Mutating a minibinder against hydroxymethylglutaryl-CoA lyase

The target is hydroxymethylglutaryl-CoA lyase from leotiomyceta.

Target sequence: MPRRPRENSRGGTKRRLAEREELNSSRDQARAYQTAGANRRHPYGGRILCACEMGATEQMASTAEILESVLTQPPAAPHGIAYNYLVPNIRGLDSLVKIFQAKGAQNPSGYPTPPASPSPEQSAGRNARVEVHSGNSTEVSLFAAATETFSQKNTNCSIAESLERCKPIMELAKQHNIRVRGYVSVALGCPYEGPDVDPHKVAEITATLLEMGCDEVSVADTTGMGTAPRTRKLLDTLKEAGILNEDLALHFHDTYGMALVNTVFGLEHGVRIFDSSVGGLGGCPYSKGATGNVATEDLLHLLHSLGCETGVDLPKMAEIGQWITAQLGRQNDSRAGKATLSRMKDA

Starting binder: MRIRIRLKKGSWFAGMKITKDDVEQAIGMVEKRARRTLPPEDEEAALELLDELDERSPGMSAEEQRAAVLEILERLPLPEESKEDVKQELGL

The predicted pose of the binder on its target:
Amino acid sequence: MPRRPRENSRGGTKRRLAEREELNSSRDQARAYQTAGANRRHPYGGRILCACEMGATEQMASTAEILESVLTQPPAAPHGIAYNYLVPNIRGLDSLVKIFQAKGAQNPSGYPTPPASPSPEQSAGRNARVEVHSGNSTEVSLFAAATETFSQKNTNCSIAESLERCKPIMELAKQHNIRVRGYVSVALGCPYEGPDVDPHKVAEITATLLEMGCDEVSVADTTGMGTAPRTRKLLDTLKEAGILNEDLALHFHDTYGMALVNTVFGLEHGVRIFDSSVGGLGGCPYSKGATGNVATEDLLHLLHSLGCETGVDLPKMAEIGQWITAQLGRQNDSRAGKATLSRMKDA
Amino acid sequence: MRIRIRLKKGSWFAGMKITKDDVEQAIGMVEKRARRTLPPEDEEAALELLDELDERSPGMSAEEQRAAVLEILERLPLPEESKEDVKQELGL
């Protein structure tokens, strides 16, 4: 059985002045993620990770509007959607709780309203079970860094201090029955300390977050520096530390083109939860020209070719990826997405 | 986006033997999704069944091991719905 929680924290941001442009981008990304989650065909399929931070000032306001919209006008989703919000500090969580209390109690989760009639394309097996038991949920994410330099530069504190700051956040989330996801940044490479991040330190922080009460920890290759040998060593170290695959997710960036390779190593290790972003969106908004998250469409193509069930329709995801990248004025970074759309035209 | 994966019968992984660790992990994943924790006596009984699987597995063909895993799953101290979910998790 997995061991439970220690402290987690993501704090302080040096992005405040540039964040107006990113707030508009985050709304469009959140809407794309909501649409992608609604395209789910399996009750255990993909879940939306909202990239918006619940925190101070203008980021808080935009994220609050999204949360209120989800609570009052939830998208059509036959199997429910889990909405995850980044919470860098206690004020962010307190604001989320207040919105949830004000809007959540007045609006049942999911789509509780009886359908007047279902659409023809949604007829198979969708009726009363989806209506009664399809409920959206809200979770939050806490962040810790795997290196002291990254922690100091991005949260203005040590790793230990950042974990101490997580304790009151965890207590408040527990009081309100809000699930918490931990996130360990720069686990396979740090922009300040280089690629040789200590896997034992990653395991220690991951265990601390689980012991603190995190339901799951996403171990992230934030820089995309991860390679197959280092990914394997990290996963072996996590296993040796007693961290169970059911408590673990992997979050690969594709900066150097290694995300799918590293995913196969995660799959062979027994990891079954992987983070991605439609069209390859996300990553550090201040990294010019760099790719970020592995594209969801690329991941789906890999997983489906391996005979994995995901509950996500690749052709529809590819359409969403093309749409959202056009809305943002960005290049679609998904090769599988673009190839899938091309084949659909020929069909 | 968080992609949760289940294996399919006939997947790339279908030729691999299902170990007691794989079954234990699948049970853990199913119980976590159901927000349950096995009582200690049921957890101990499950571990004993997994040890039985591990003892029987040497020398089995892949088909024989698959049948043994299915037999062990039926004996687990889990609700029938959970047993079906564990089978799906293992690609059975």

Every structure and every verdict on binding here comes from computation rather than measurement.

1. Problem: Binder Trp12 rests on target Leu306, binder Gln25 hydrogen-bonds to target Asn245 and Gly270, and binder Thr37 has no lasting contact. Would p.Trp12Tyr + p.Gln25Asp + p.Thr37Asn be preferred over the starting design? Solution: Yes, this mutant is predicted to bind better and becomes the incumbent, the design to build on. Tyr12 keeps the packing and backbone bond to target Leu306, so a smaller ring seems sufficient. Asp25 holds target Asn245 but releases Gly270. No single mutation can take the credit.

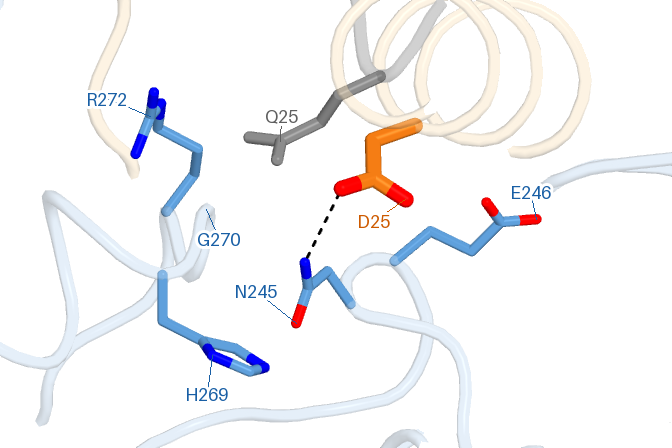
The p.Gln25Asp site beside target Asn245 and Gly270, with the old side chain gray, the new one orange and target residues blue. Here and below, any dashes link polar atoms that lie close in one sampled model; the text goes by what most predictions agree on, which may be fewer bonds.

2. Problem: Binder Ala45 and Asp51, in the second helix, and Leu78, in a loop, have no consistent target partners. Suppose p.Ala45Arg + p.Asp51Glu + p.Leu78Phe were present. Would binding be poorer? Solution: No, it is modelled as about equal, and the incumbent stays. The larger side chains find no partners either, which probably explains the tie.

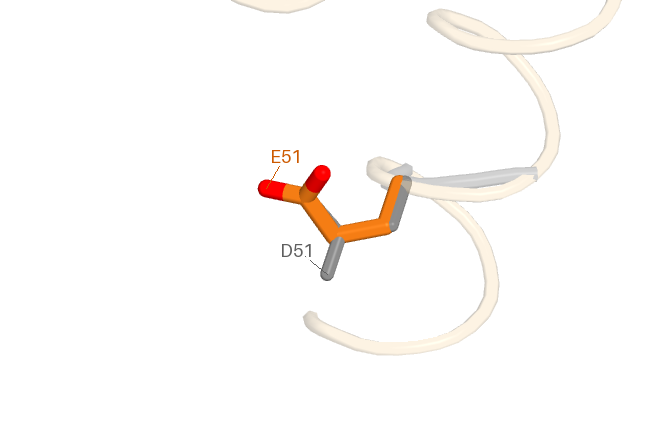
The p.Asp51Glu site, with the old binder laid onto the new pose and no target residue near enough to draw.

3. Problem: Binder loop residue Lys8 lies against target Gly307 and Glu309, while binder Met16, Arg66 and Gly91 lack regular contacts. True or false: p.Lys8Asn + p.Met16Gln + p.Arg66Lys + p.Gly91Leu changes binding very little. Solution: False; predicted binding improves, and all four are kept. Asn8 hydrogen-bonds to the backbone of target Gly307, while Gln16 and Leu91 graze target Glu268 and Arg272, respectively. Binder Phe13 now settles against target Cys308, so a better-seated loop may contribute.

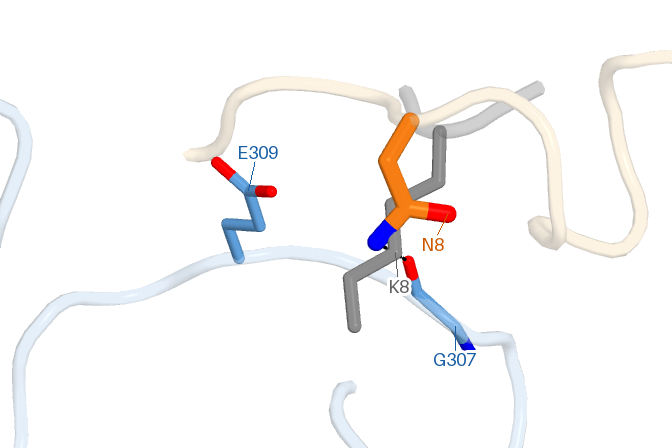
The p.Lys8Asn site with target Gly307 and Glu309.

4. Problem: Binder Asn37 has no lasting contact, and Glu89, in its fourth helix, only brushes target Asn245 and Gly270. Does p.Asn37Thr + p.Glu89Ala cost anything? Solution: Yes, much predicted binding is lost, and the incumbent stands. The mutant cannot be placed reliably on the target, and such faint earlier contacts do not explain why.

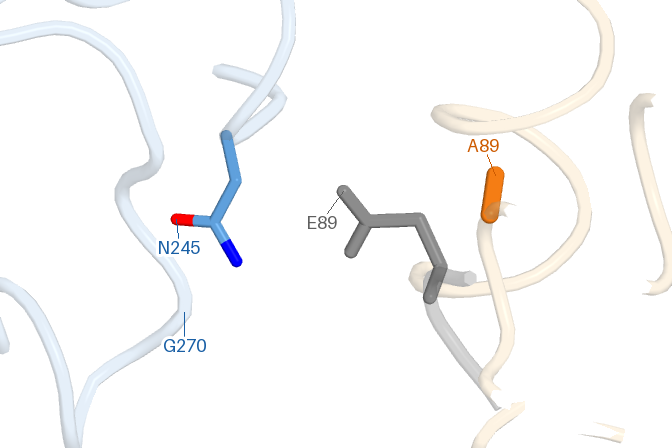
The p.Glu89Ala site with target Asn245 and Gly270, the mutant laid onto the earlier pose.

5. Problem: Binder loop residue Ser11 sits against target Gly307; binder Asp54, Glu81 and Asp85 have no regular partners. Is binding better with p.Ser11Glu + p.Asp54Gly + p.Glu81Gln + p.Asp85Trp? Solution: No, it is computed to be far worse. Glu11 leaves the target, binder Tyr12 loses its backbone bond to target Leu306, and Gln81 and Trp85 merely skim target Pro118. Glutamate may fit the loop poorly, and glycine may loosen the second helix.

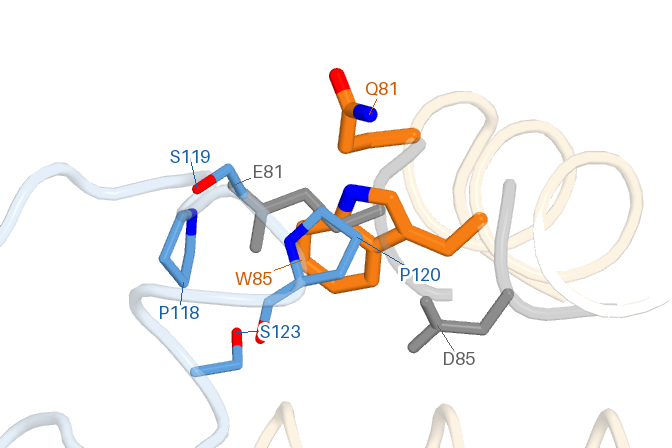
The p.Asp85Trp + p.Glu81Gln sites near target Pro118 and Pro120, the old binder laid onto the new pose.

6. Problem: Binder Gln16 grazes target Glu268, while the binder's helical Glu31 and Ser82 make no firm contact. Is p.Gln16Arg + p.Glu31Trp + p.Ser82Asn an upgrade? Solution: No, it is a large predicted downgrade. Arg16 approaches target Arg272, and the shifted pose brings binder Asp25 near target Glu246. Repulsion within both like-charged pairs is a plausible cause.

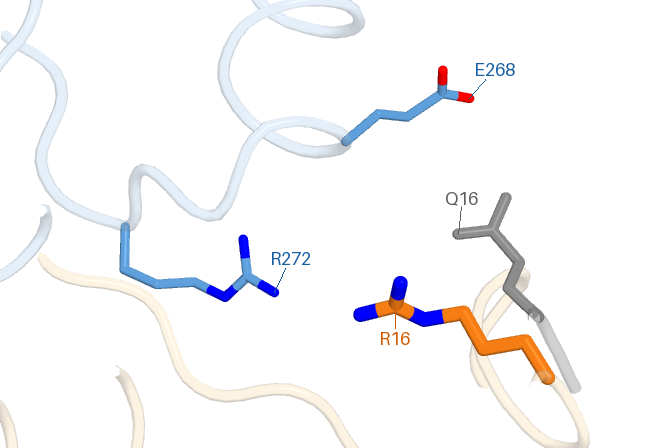
The p.Gln16Arg site with target Glu268 and Arg272.

7. Problem: Ile5, on the binder's strand, nestles among target Arg272, Phe274, Leu303 and Cys308. Binder Asp25 engages target Leu244 and Asn245, and binder Pro79 has no partner. Would p.Ile5Leu + p.Asp25Gln + p.Pro79Ser be preferred? Solution: No, the incumbent is expected to bind better. Leu5 keeps those neighbours and adds target Leu267, while Gln25 trades target Leu244 for Gly270. Binder Phe13 leaves target Cys308, and binder Lys32 loses its salt bridge to target Glu246. These losses may outweigh the added packing.

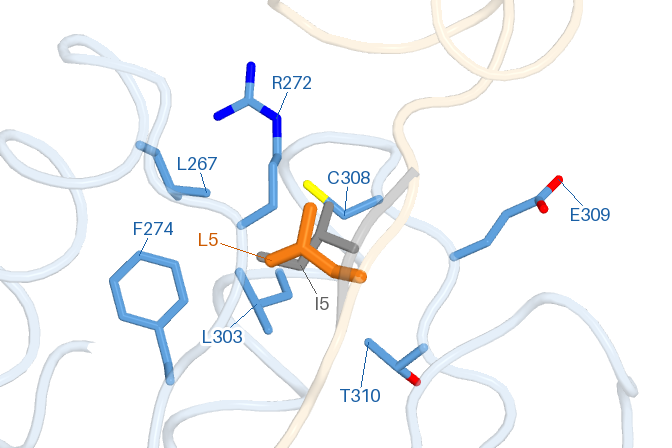
The p.Ile5Leu site among target Leu267, Arg272, Phe274, Leu303 and Cys308.

8. Problem: Binder strand residue Arg4 forms a salt bridge with target Glu216 and leans on target Ile273. Binder Glu24 has no partner, and binder Glu89 only faint contacts. Suppose p.Arg4Tyr + p.Glu24Ile + p.Glu89Arg were present. Would this be a poorer binder? Solution: Yes, far poorer by prediction, with no trustworthy pose. Tyrosine cannot replace the salt bridge. However, mutant 4 also replaces Glu89 and fares similarly, so that residue may matter more than its contacts suggest.

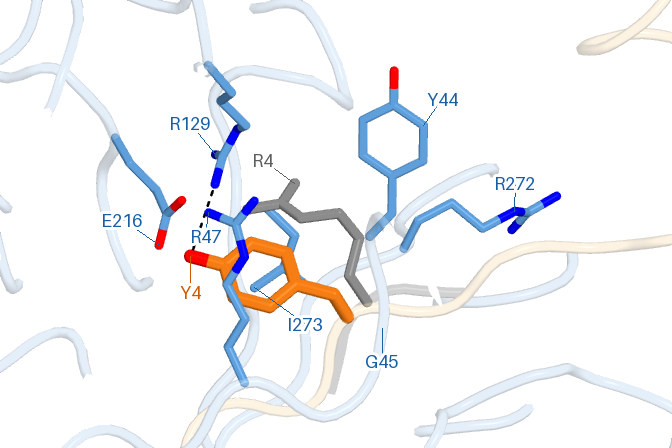
The p.Arg4Tyr site with target Arg47, Glu216 and Ile273.

9. Problem: Neither binder Ile18, in a loop, nor Ser82, in its fourth helix, consistently touches the target. True or false: p.Ile18Pro + p.Ser82His makes little difference. Solution: False; modelled binding improves, giving a new incumbent. Neither new residue gains a steady contact, although binder Ser11 now hydrogen-bonds to the backbone of target Gly307. Proline might stiffen the loop, but the contacts leave the gain largely unexplained.

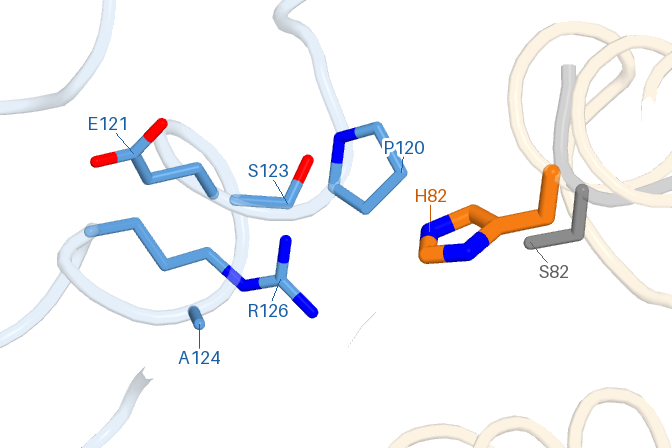
The p.Ser82His site with target Pro120, Glu121 and Ser123.

10. Problem: Binder Asn8 now hydrogen-bonds to target Glu309, and binder Glu31 forms a salt bridge with target Arg3. Does p.Asn8Ser + p.Glu31Lys cost anything? Solution: No, predicted binding holds about level, and the incumbent stays. Ser8 touches target Glu309 and bonds to target Gly307, suggesting that either small polar residue serves. Lys31 gives up the salt bridge, which appears dispensable here.

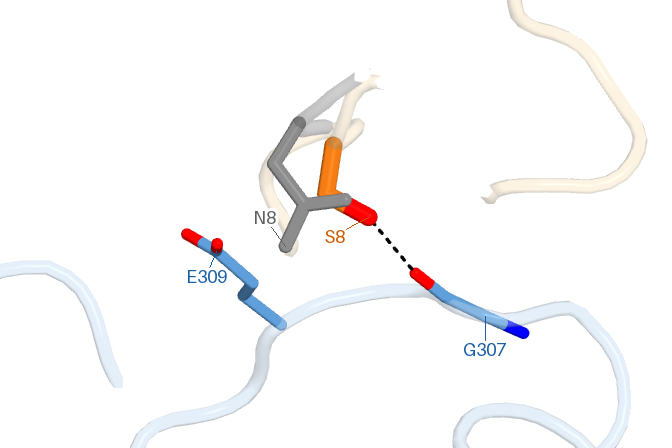
The p.Asn8Ser site with target Gly307 and Glu309.

11. Problem: Binder strand residue Arg2 makes salt bridges with target Glu139 and Glu216, and binder Asp25 bonds to the backbone of target Asn245. Is binding better with p.Arg2Ile + p.Asp25Thr? Solution: No, it is predicted to be far worse. Ile2 moves to target Ala51, Glu53, His251 and Asp275, while Thr25 only brushes target Leu244. Binder Ile3 switches its backbone pairing from target Phe274 to Ser276, so the strand may slip without its charged anchor.

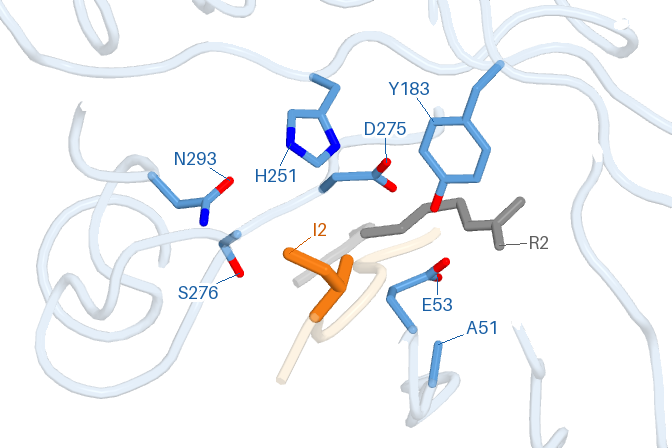
The p.Arg2Ile site with target Ala51, Glu53, His251 and Asp275, the old binder laid onto the new pose.

12. Problem: Binder Leu7, just past the strand, lightly touches target Arg272 and Cys308, and binder Leu50 rests against target Arg3. Is p.Leu7Asp + p.Leu50Gln an upgrade? Solution: No, it is a steep computed downgrade, and no dependable pose emerges. Both mutations replace hydrophobic side chains with polar ones, which could disturb the binder's own fold as well as the interface.

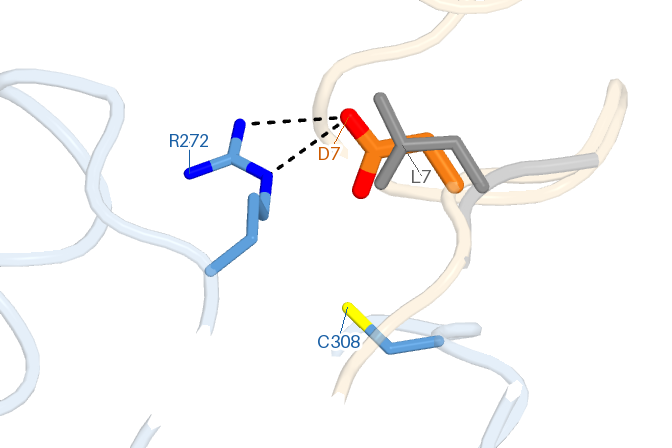
The p.Leu7Asp site with target Arg272 and Cys308.

13. Problem: Arg33, in the binder's first helix, forms a salt bridge with target Glu246; binder Glu24 and Gln88 lack partners. Would p.Glu24Met + p.Arg33Tyr + p.Gln88Phe be preferred? Solution: No, the incumbent is modelled to bind far better. None of the new residues engages the target, and as the pose shifts, binder Arg4 loses its bridge to target Glu216. Losing both charge pairs probably contributes.

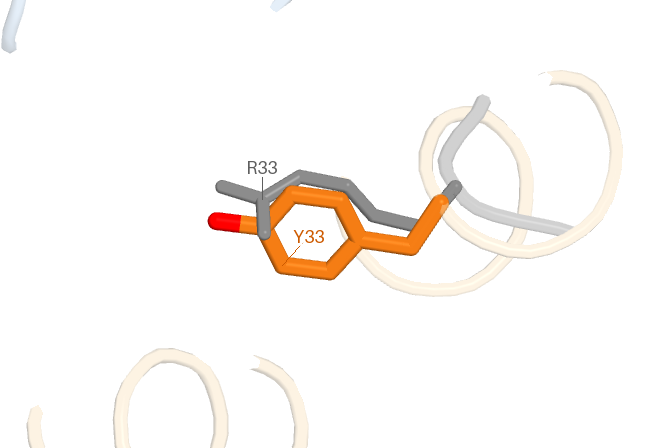
The p.Arg33Tyr site, with the old binder laid onto the new pose and no target residue near enough to draw.

14. Problem: Binder Met1 tucks against target Ile48, Val312 and Met317, and binder Ile5 pairs with the backbone of target Arg272. Binder Asp25 and Asp54 engage target Asn245 and Arg3, respectively. Suppose p.Met1Phe + p.Ile5Leu + p.Asp25Glu + p.Asp54Ala were present. Would binding suffer? Solution: Yes, severely, according to the prediction. In a different pose, Phe1 pairs with target Val278 and Leu5 with target Phe274, each two residues along. Glu25 retains target Asn245, but Ala54 loses its salt bridge. The reshaped strand may fit its original site poorly, though no mutation is isolated.

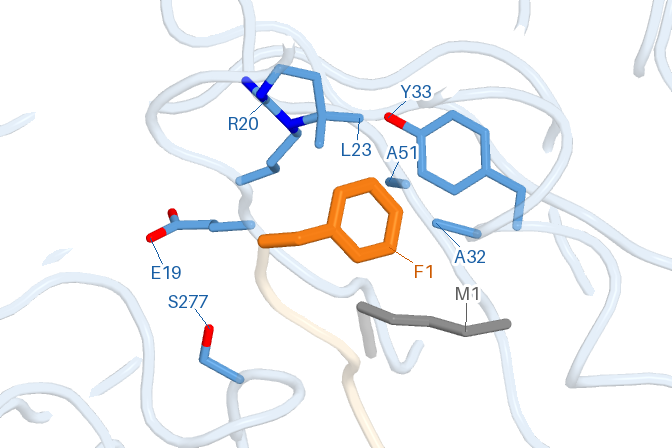
The p.Met1Phe site with target Ala32, Tyr33 and Ser277, the old binder laid onto the new pose.

The best design is mutant 9, which also carries the mutations of mutants 1 and 3. It has a confidently modelled interface and is predicted to bind far better than the start.

Final binder: MRIRIRLNKGSYFAGQKPTKDDVEDAIGMVEKRARRNLPPEDEEAALELLDELDERSPGMSAEEQKAAVLEILERLPLPEEHKEDVKQELLL

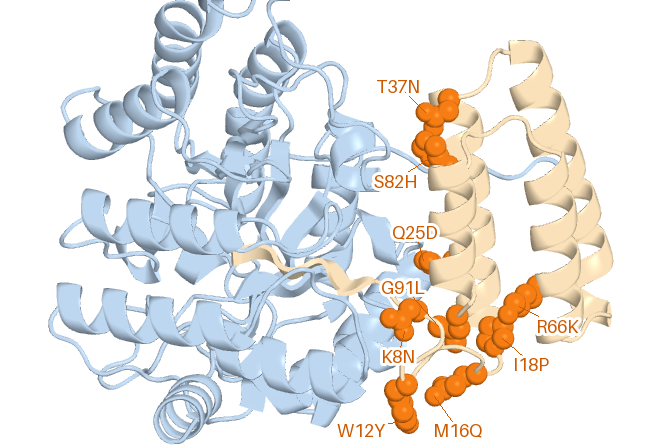
The final complex, with the target pale blue, the binder pale orange and side chains that differ from the start as orange spheres.

The predictions favor a binder strand whose backbone pairs with target Ser276, Phe274, Arg272 and Glu309. On it, hydrophobic Met1, Ile3 and Ile5 alternate with Arg2 and Arg4, which reach target glutamates. In the binder's following loop, they favor small polar residues at 8 and 11, and aromatics at 12 and 13 against target Leu306. Along its first helix, they favor Asp25 beside target Asn245 and positive charges at 32 and 33 facing target Glu246.

They argue against removing those binder charges, reshaping the strand's hydrophobic residues, making Leu7 and Leu50 polar, placing arginine at 16 or replacing Glu89. Because the mutations come in groups, each preference remains an inference.